Biochemist: The target is a ferritin-like domain-containing protein from Methylobacterium.

Target sequence: MSGPDSLKEVYLDEMQDLWSANDQMVRAVQELGGQVSDANLKRMLDRSVDGIRKHTDVLKSLIRANGGEPRPEPCKGMEGLVAEALKHGIKAASPDSRLRDVAIIAQYQRMSHYGLAGFGSAAA

Starting minibinder: MDEELQKELFKLRYRLIKEMKNEGADPKEVKRKMADFKASYATHLYLYKGEPGLTEEQVDERIAELVS

The predicted pose of the binder on its target:
Amino acid sequence: MSGPDSLKEVYLDEMQDLWSANDQMVRAVQELGGQVSDANLKRMLDRSVDGIRKHTDVLKSLIRANGGEPRPEPCKGMEGLVAEALKHGIKAASPDSRLRDVAIIAQYQRMSHYGLAGFGSAAA
Amino acid sequence: MDEELQKELFKLRYRLIKEMKNEGADPKEVKRKMADFKASYATHLYLYKGEPGLTEEQVDERIAELVS
């Protein structure tokens, strides 16, 4: 395989990694959504799940267009972020509903900005 | 990228911290949550808007714009 095919393989691996990260994030956000007190926050997290799923559909299309295997590759980075999110939002969550909601937003934003940085890299 | 969703989440996060303060939450906890918020927003401005290296004052100005 020539240099372009090699670069394409790196690109495919990154997209498969992001697919895994998105799947992990959806599950985490749905679990966190069960602990949310603020109704607007709950609606925003639900809307985010829909957006993550649409992003995954785009990733699947890009993988197919480049001849890649239509499957996710395990993402260790998101595994760590999910573990922290479930710890602070559920397992060790504050009994104060507002403190819990603040923690959930903070963890969601850490996960979503990881995906933003990763997607920008893959799109380059 | 759902920039409008992130904007609304930052607004909500800020409002909840301010409500905690107004209702007498531990000042040290409020300060810590606000510092974490500011760091998160600075990271957002860098990654999403391409604005690295903002001073604390500049970040504070951008937060004021966000929540105005």

Every structure and binding effect here is computed, not measured.

How would you characterise the predicted outcome of E4F+L9H in the binder?

Structural biologist: Greatly impaired binding. L9, in the binder's first helix, lies against the target's M44, I105 and Y108, while E4 has no steady partner. The variant cannot be placed reliably, so its contacts are unknown. Polar histidine probably suits that greasy patch poorly, though either swap could contribute.

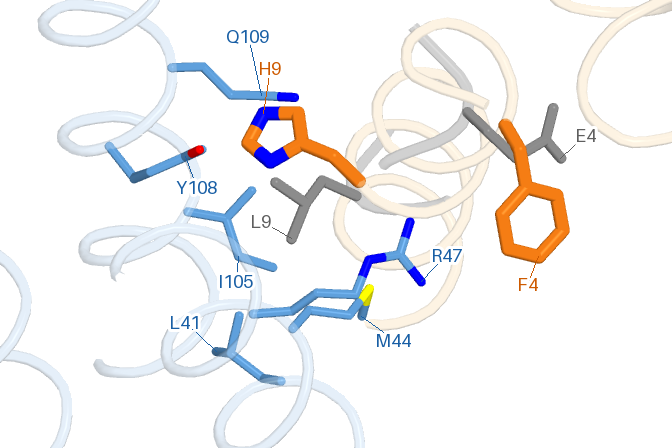
L9H and E4F laid onto the parent's pose near target M44, I105 and Y108, with old side chains gray, new ones orange and target residues blue. Each close-up shows one of several predicted models, with close polar atoms joined by dashes; the text follows the consensus of the predictions, so the two can differ.

Biochemist: Where does L9F+D36R land relative to the parent sequence?

Structural biologist: Far below it in predicted binding. F9 keeps leucine's partners and adds the target's L41, L45 and S48. In the second helix, R36 loses aspartate's faint contact with target A106. The ring may crowd a site that fits leucine, but the swaps are not separated.

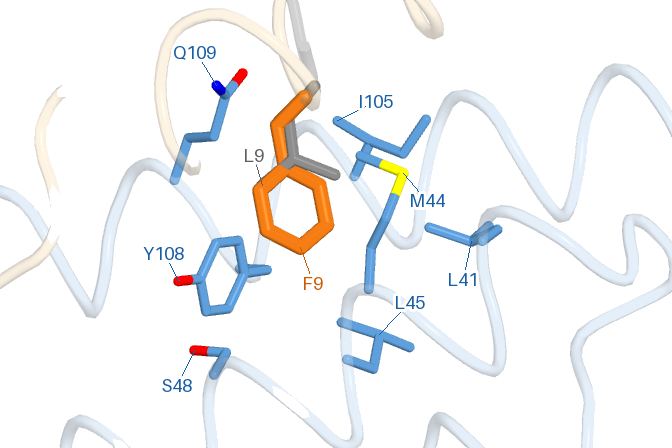
L9F among target L41, M44, L45, S48, I105 and Y108.

Biochemist: Is L12I+E19D predicted to bind more strongly or more weakly?

Structural biologist: More weakly. L12 touches the target's D38, L41, M44 and I105, whereas I12 keeps only M44 and I105. Position 19 just grazes target R98 either way. Isoleucine branches nearer the backbone, so lost reach is a plausible cause.

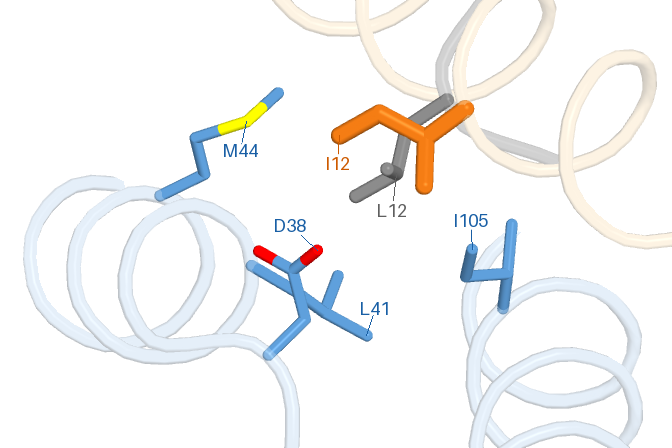
L12I beside target D38, L41, M44 and I105.

Biochemist: Good or bad for predicted binding: L16Y?

Structural biologist: Very bad. L16 rests on the target's V102. Tyrosine keeps that, reaches R98 and D101, and hydrogen-bonds to D38. But the binder's L12 loses target D38 and its I17 loses V102, suggesting that the ring disturbs its neighbours' fit.

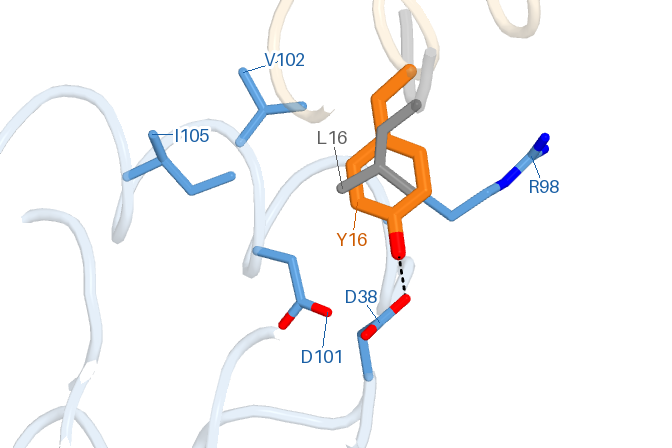
L16Y with target D38, R98, D101 and V102.

Biochemist: What is the computed outcome of Y48W?

Structural biologist: Essentially unchanged binding. Y48, in the second helix, leans on the target's L116, and tryptophan has no lasting partner. The binder's Q6 meanwhile picks up target H113. The tyrosine contact seems dispensable.

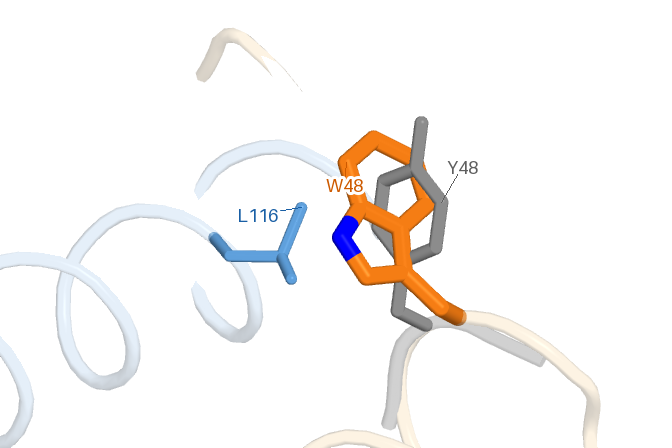
Y48W near target L116.

Biochemist: Where do the predictions put M1N+E23K against the parent sequence?

Structural biologist: On par. The binder's first residue loses target L116, and K23 still touches target R98 but cannot form glutamate's salt bridge. Elsewhere, the bridge from binder D2 to target R47 goes, while binder L16 gains target D101. Either these exposed charge pairs add little or new contacts offset them.

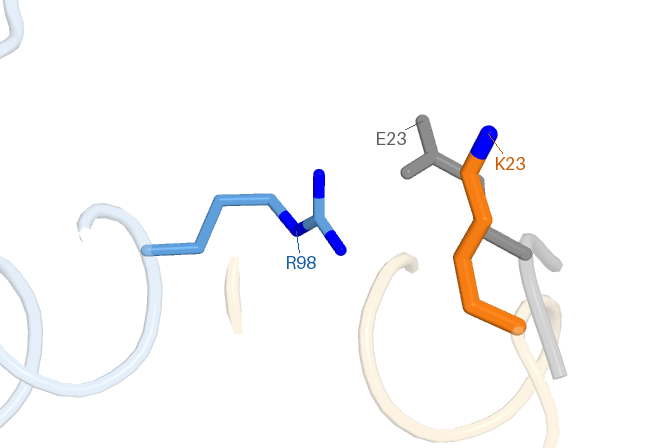
E23K beside target R98.

Biochemist: Is R13Y+R15L a stronger or weaker binder in the predictions?

Structural biologist: Weaker. R13 lies along the target's I105 and A106 and hydrogen-bonds to Q109. Tyrosine keeps the packing and adds V102, but drops that bond. L15 gives up arginine's light touch on target D38, and binder L16 comes off target V102. The missing hydrogen bond is one suspect among several.

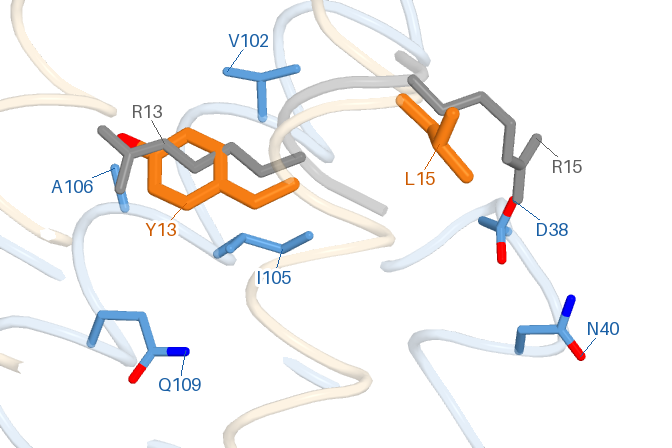
R13Y and R15L with target D38, V102, I105, A106 and Q109.

Biochemist: Is E8Q+L16R expected to be good or bad for binding?

Structural biologist: Very bad. Q8 sits closer to the target's M44 than glutamate does. R16 keeps target V102, adds R98 and forms a salt bridge with D38, which the binder's L12 again loses. As with tyrosine, a new polar contact does not seem to compensate for replacing L16.

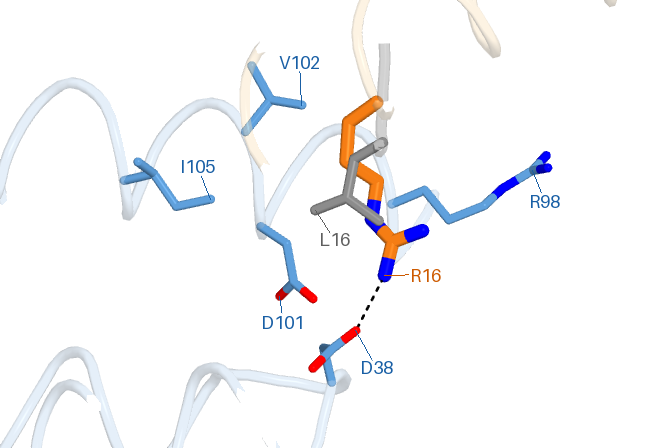
L16R with target D38, R98 and V102.

Biochemist: How does I17W come out in the calculations?

Structural biologist: With impaired binding. I17 sits against the target's V102, which tryptophan only skims. Farther away, binder F10 and H44 both lose target H113, while binder T43 gains it. The bulky ring may shift how the binder sits.

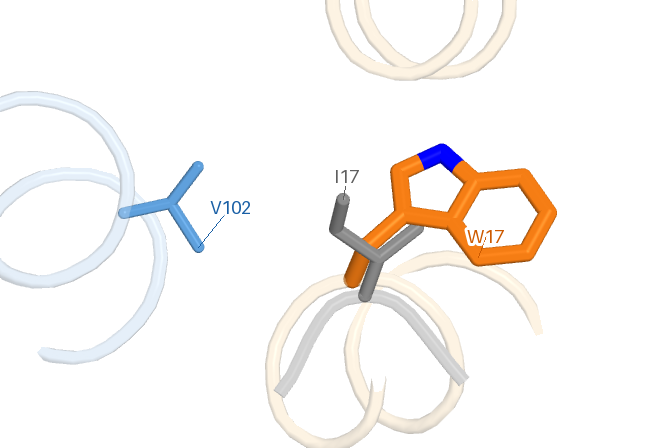
I17W beside target V102.

Biochemist: Where does E4L fall relative to the parent sequence?

Structural biologist: Below it in predicted binding. Neither side chain at this first-helix position holds a target contact, and the only difference is that binder L47 gains target A117. The contacts do not explain this result.

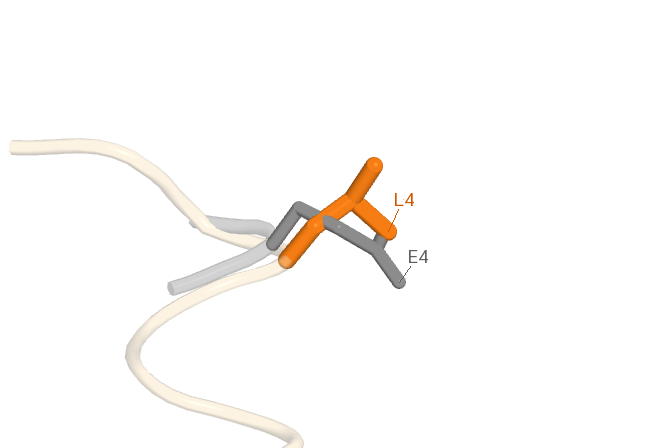
E4L, with no target residue close enough to be drawn.

Biochemist: Stronger or weaker predicted binding with L16V?

Structural biologist: Much weaker. Valine touches the target's V102 and R98, yet binder L12 loses target D38 and binder I17 loses V102. With larger, charged and smaller replacements all faring badly, leucine's particular shape probably helps seat this stretch of helix.

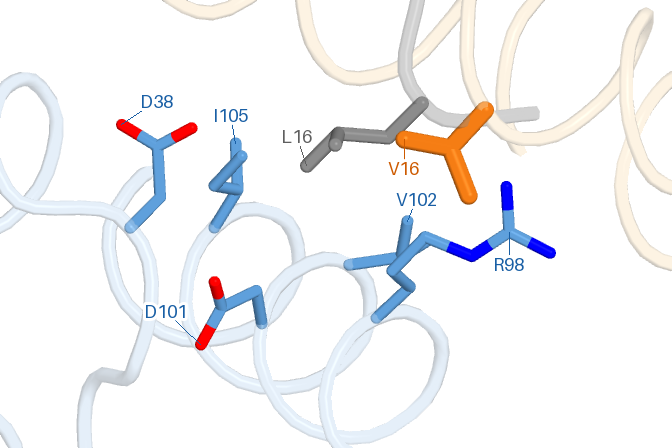
L16V with target D38, R98 and V102.

Biochemist: Good or bad for computed binding: E8Q+F10Q?

Structural biologist: Bad. Position 8 only brushes the target's M44, before and after. F10 covers target Q109 and H113, but glutamine keeps only Q109. Binder H44 also loses H113, although binder S40 gains a hydrogen bond to Q109. Losing the aromatic ring is the likelier cause, though it is not isolated.

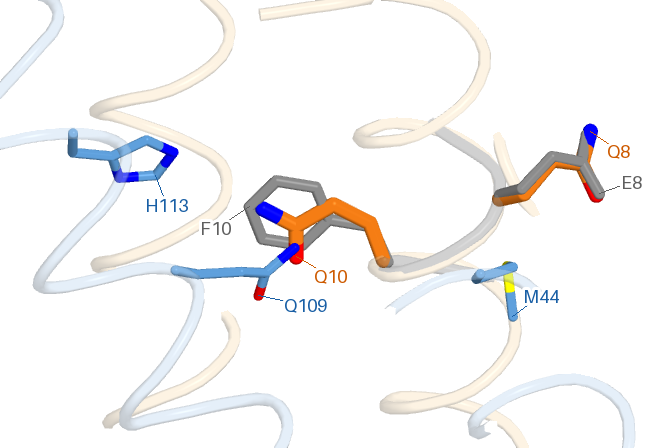
F10Q and E8Q with target M44, Q109 and H113.

Biochemist: How would you describe the predicted outcome of F10Y+K33E?

Structural biologist: Improved binding, so this design becomes the parent sequence. Y10 stays against the target's Q109 and hydrogen-bonds to H113, which binder H44 releases and T43 now touches. In the second helix, K33 only grazes target L99 and V102, whereas E33 settles against L99. A ring with a polar tip may suit Q109 and H113, but neither swap can take the credit alone.

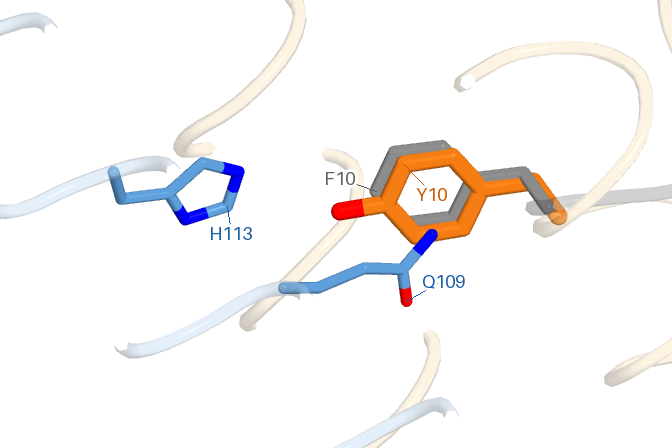
F10Y beside target Q109 and H113.

Biochemist: Where does D26Y land against this new parent sequence?

Structural biologist: Above it in predicted binding, and the swap is carried forward. D26, in the loop between the binder's helices, has no steady partner. Tyrosine lies against the target's D96 and L99 and hydrogen-bonds to D96. Binder E19 gains a salt bridge with target R98, and binder E33 moves from L99 to V102. The ring probably extends the interface while removing a negative charge near acidic D96.

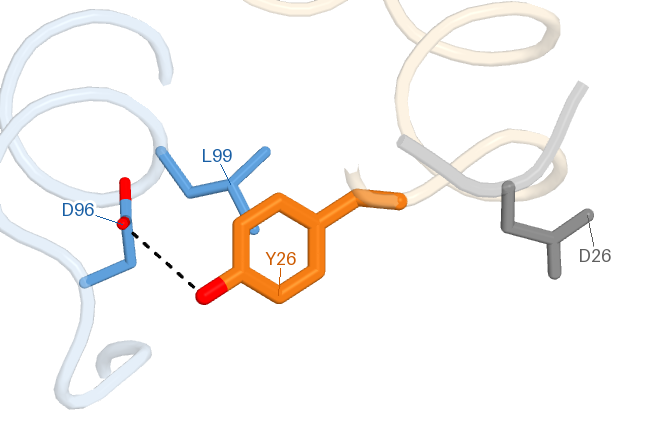
D26Y with target D96 and L99.

Biochemist: Is R15K+E33R predicted to be stronger or weaker?

Structural biologist: Neither, about level with the parent sequence. There, R15 forms a salt bridge with the target's D38, which lysine does not hold. R33 touches target V102 just as glutamate does, so the sign of that charge seems to matter little.

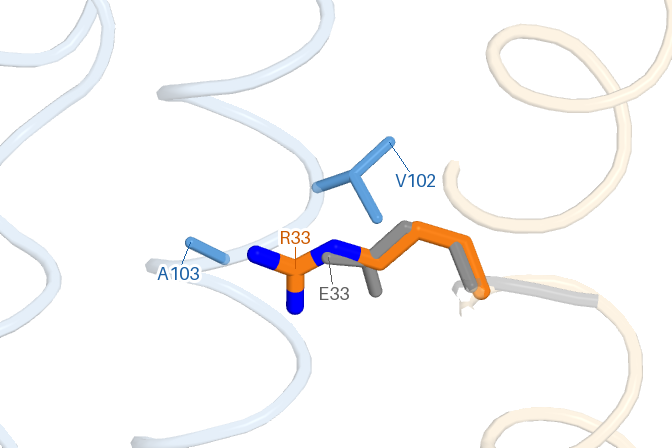
E33R near target V102 and A103.

Biochemist: Good or bad in the binding predictions: I17S?

Structural biologist: Neither good nor bad. Serine keeps only a faint contact with the target's V102, and binder L47 gains target A117. Set beside tryptophan in the earlier parent, this suggests that position 17 tolerates shrinking better than added bulk.

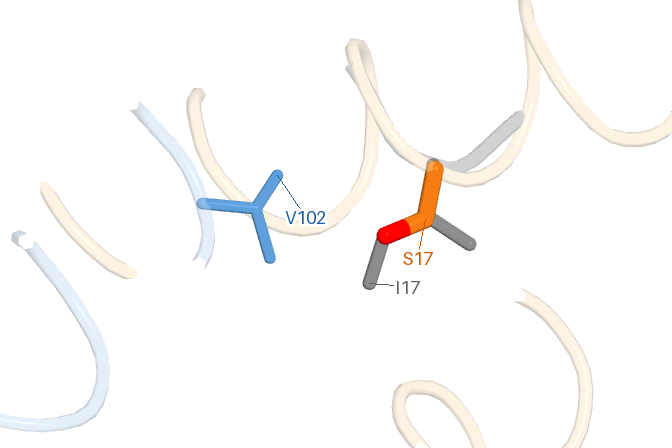
I17S beside target V102.

Biochemist: What is the predicted effect of R15D?

Structural biologist: Binding is about unchanged. The salt bridge to the target's D38 disappears, and aspartate finds no other partner. Since even reversing the charge is tolerated, that bridge probably contributes little.

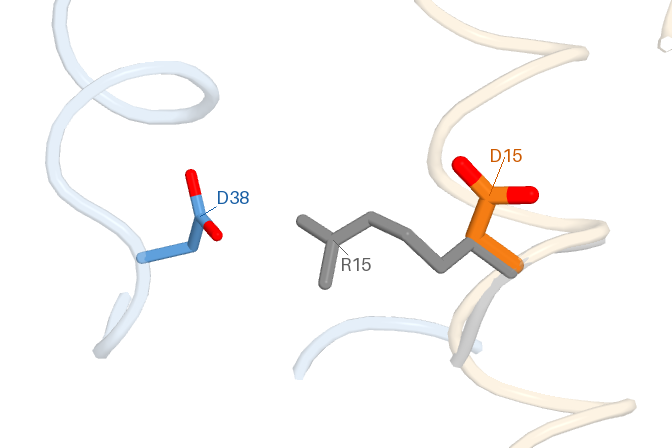
R15D near target D38.

Biochemist: Where does I17L+E29P sit relative to the parent sequence?

Structural biologist: On par in predicted binding. L17 meets the target's V102 as isoleucine does, and P29, in the second helix, keeps glutamate's contact with target L99. Both contacts seem to need only a modest nonpolar surface.

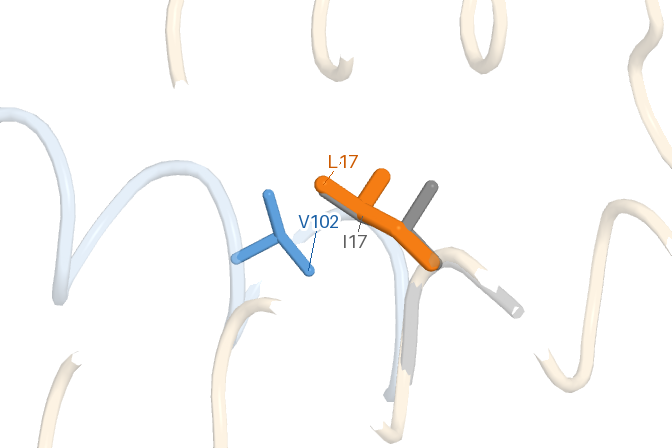
I17L beside target V102.

Biochemist: Is R13M expected to bind more strongly or more weakly?

Structural biologist: More weakly. Methionine keeps the target's I105 and A106 and adds V102, but loses the hydrogen bond to Q109. Tyrosine does the same, and here the swap stands alone, which supports a role for arginine's polar tip.

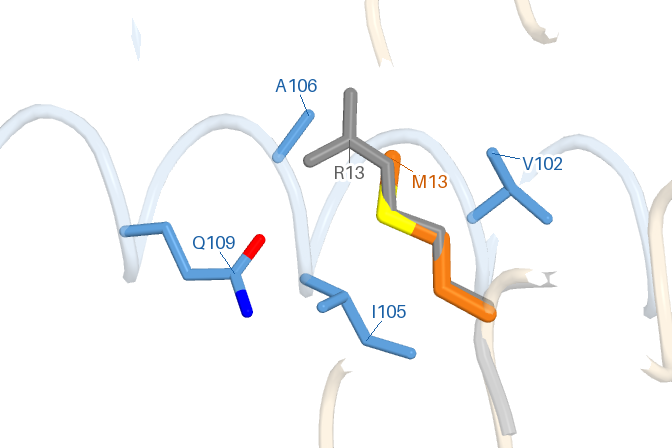
R13M with target V102, I105, A106 and Q109.

Biochemist: Which design is best overall?

Structural biologist: The one carrying F10Y+D26Y+K33E. It is predicted to bind far better than the start, with a confidently modelled interface.

Final sequence: MDEELQKELYKLRYRLIKEMKNEGAYPKEVKREMADFKASYATHLYLYKGEPGLTEEQVDERIAELVS

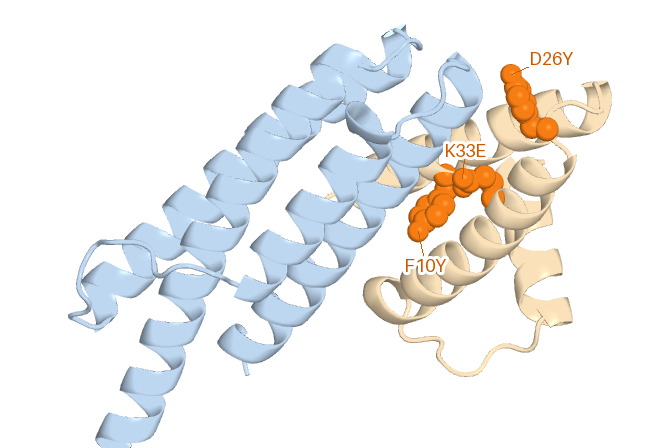
The whole final complex, with the target pale blue, the binder pale orange and side chains that differ from the start as orange spheres.

Biochemist: So what does this target want from a binder?

Structural biologist: The predictions favor leucines along the first helix: L9 against the target's M44, I105 and Y108, L12 against D38, L41 and I105, and L16 against V102. The evidence is firmest at 16, since the swaps at 9 and 12 come paired with others. Binder position 13 does best with arginine, whose stem covers target I105 and A106 while its tip bonds to Q109.

They also favor tyrosine at binder position 26, against target D96 and L99, and probably an aromatic ring at 10, against Q109. Y10's hydrogen bond to H113 is absent from the final model, so it is less certain. Binder positions 15, 23, 29, 33 and 48 look tolerant, as does 17 with small or medium side chains.

Avoid bulk at 17, leucine at 4, and replacing the central leucines or R13 just to touch more of the target. In these predictions, preserving the fit of the first helix counts for more than extra contacts or salt bridges at the edge.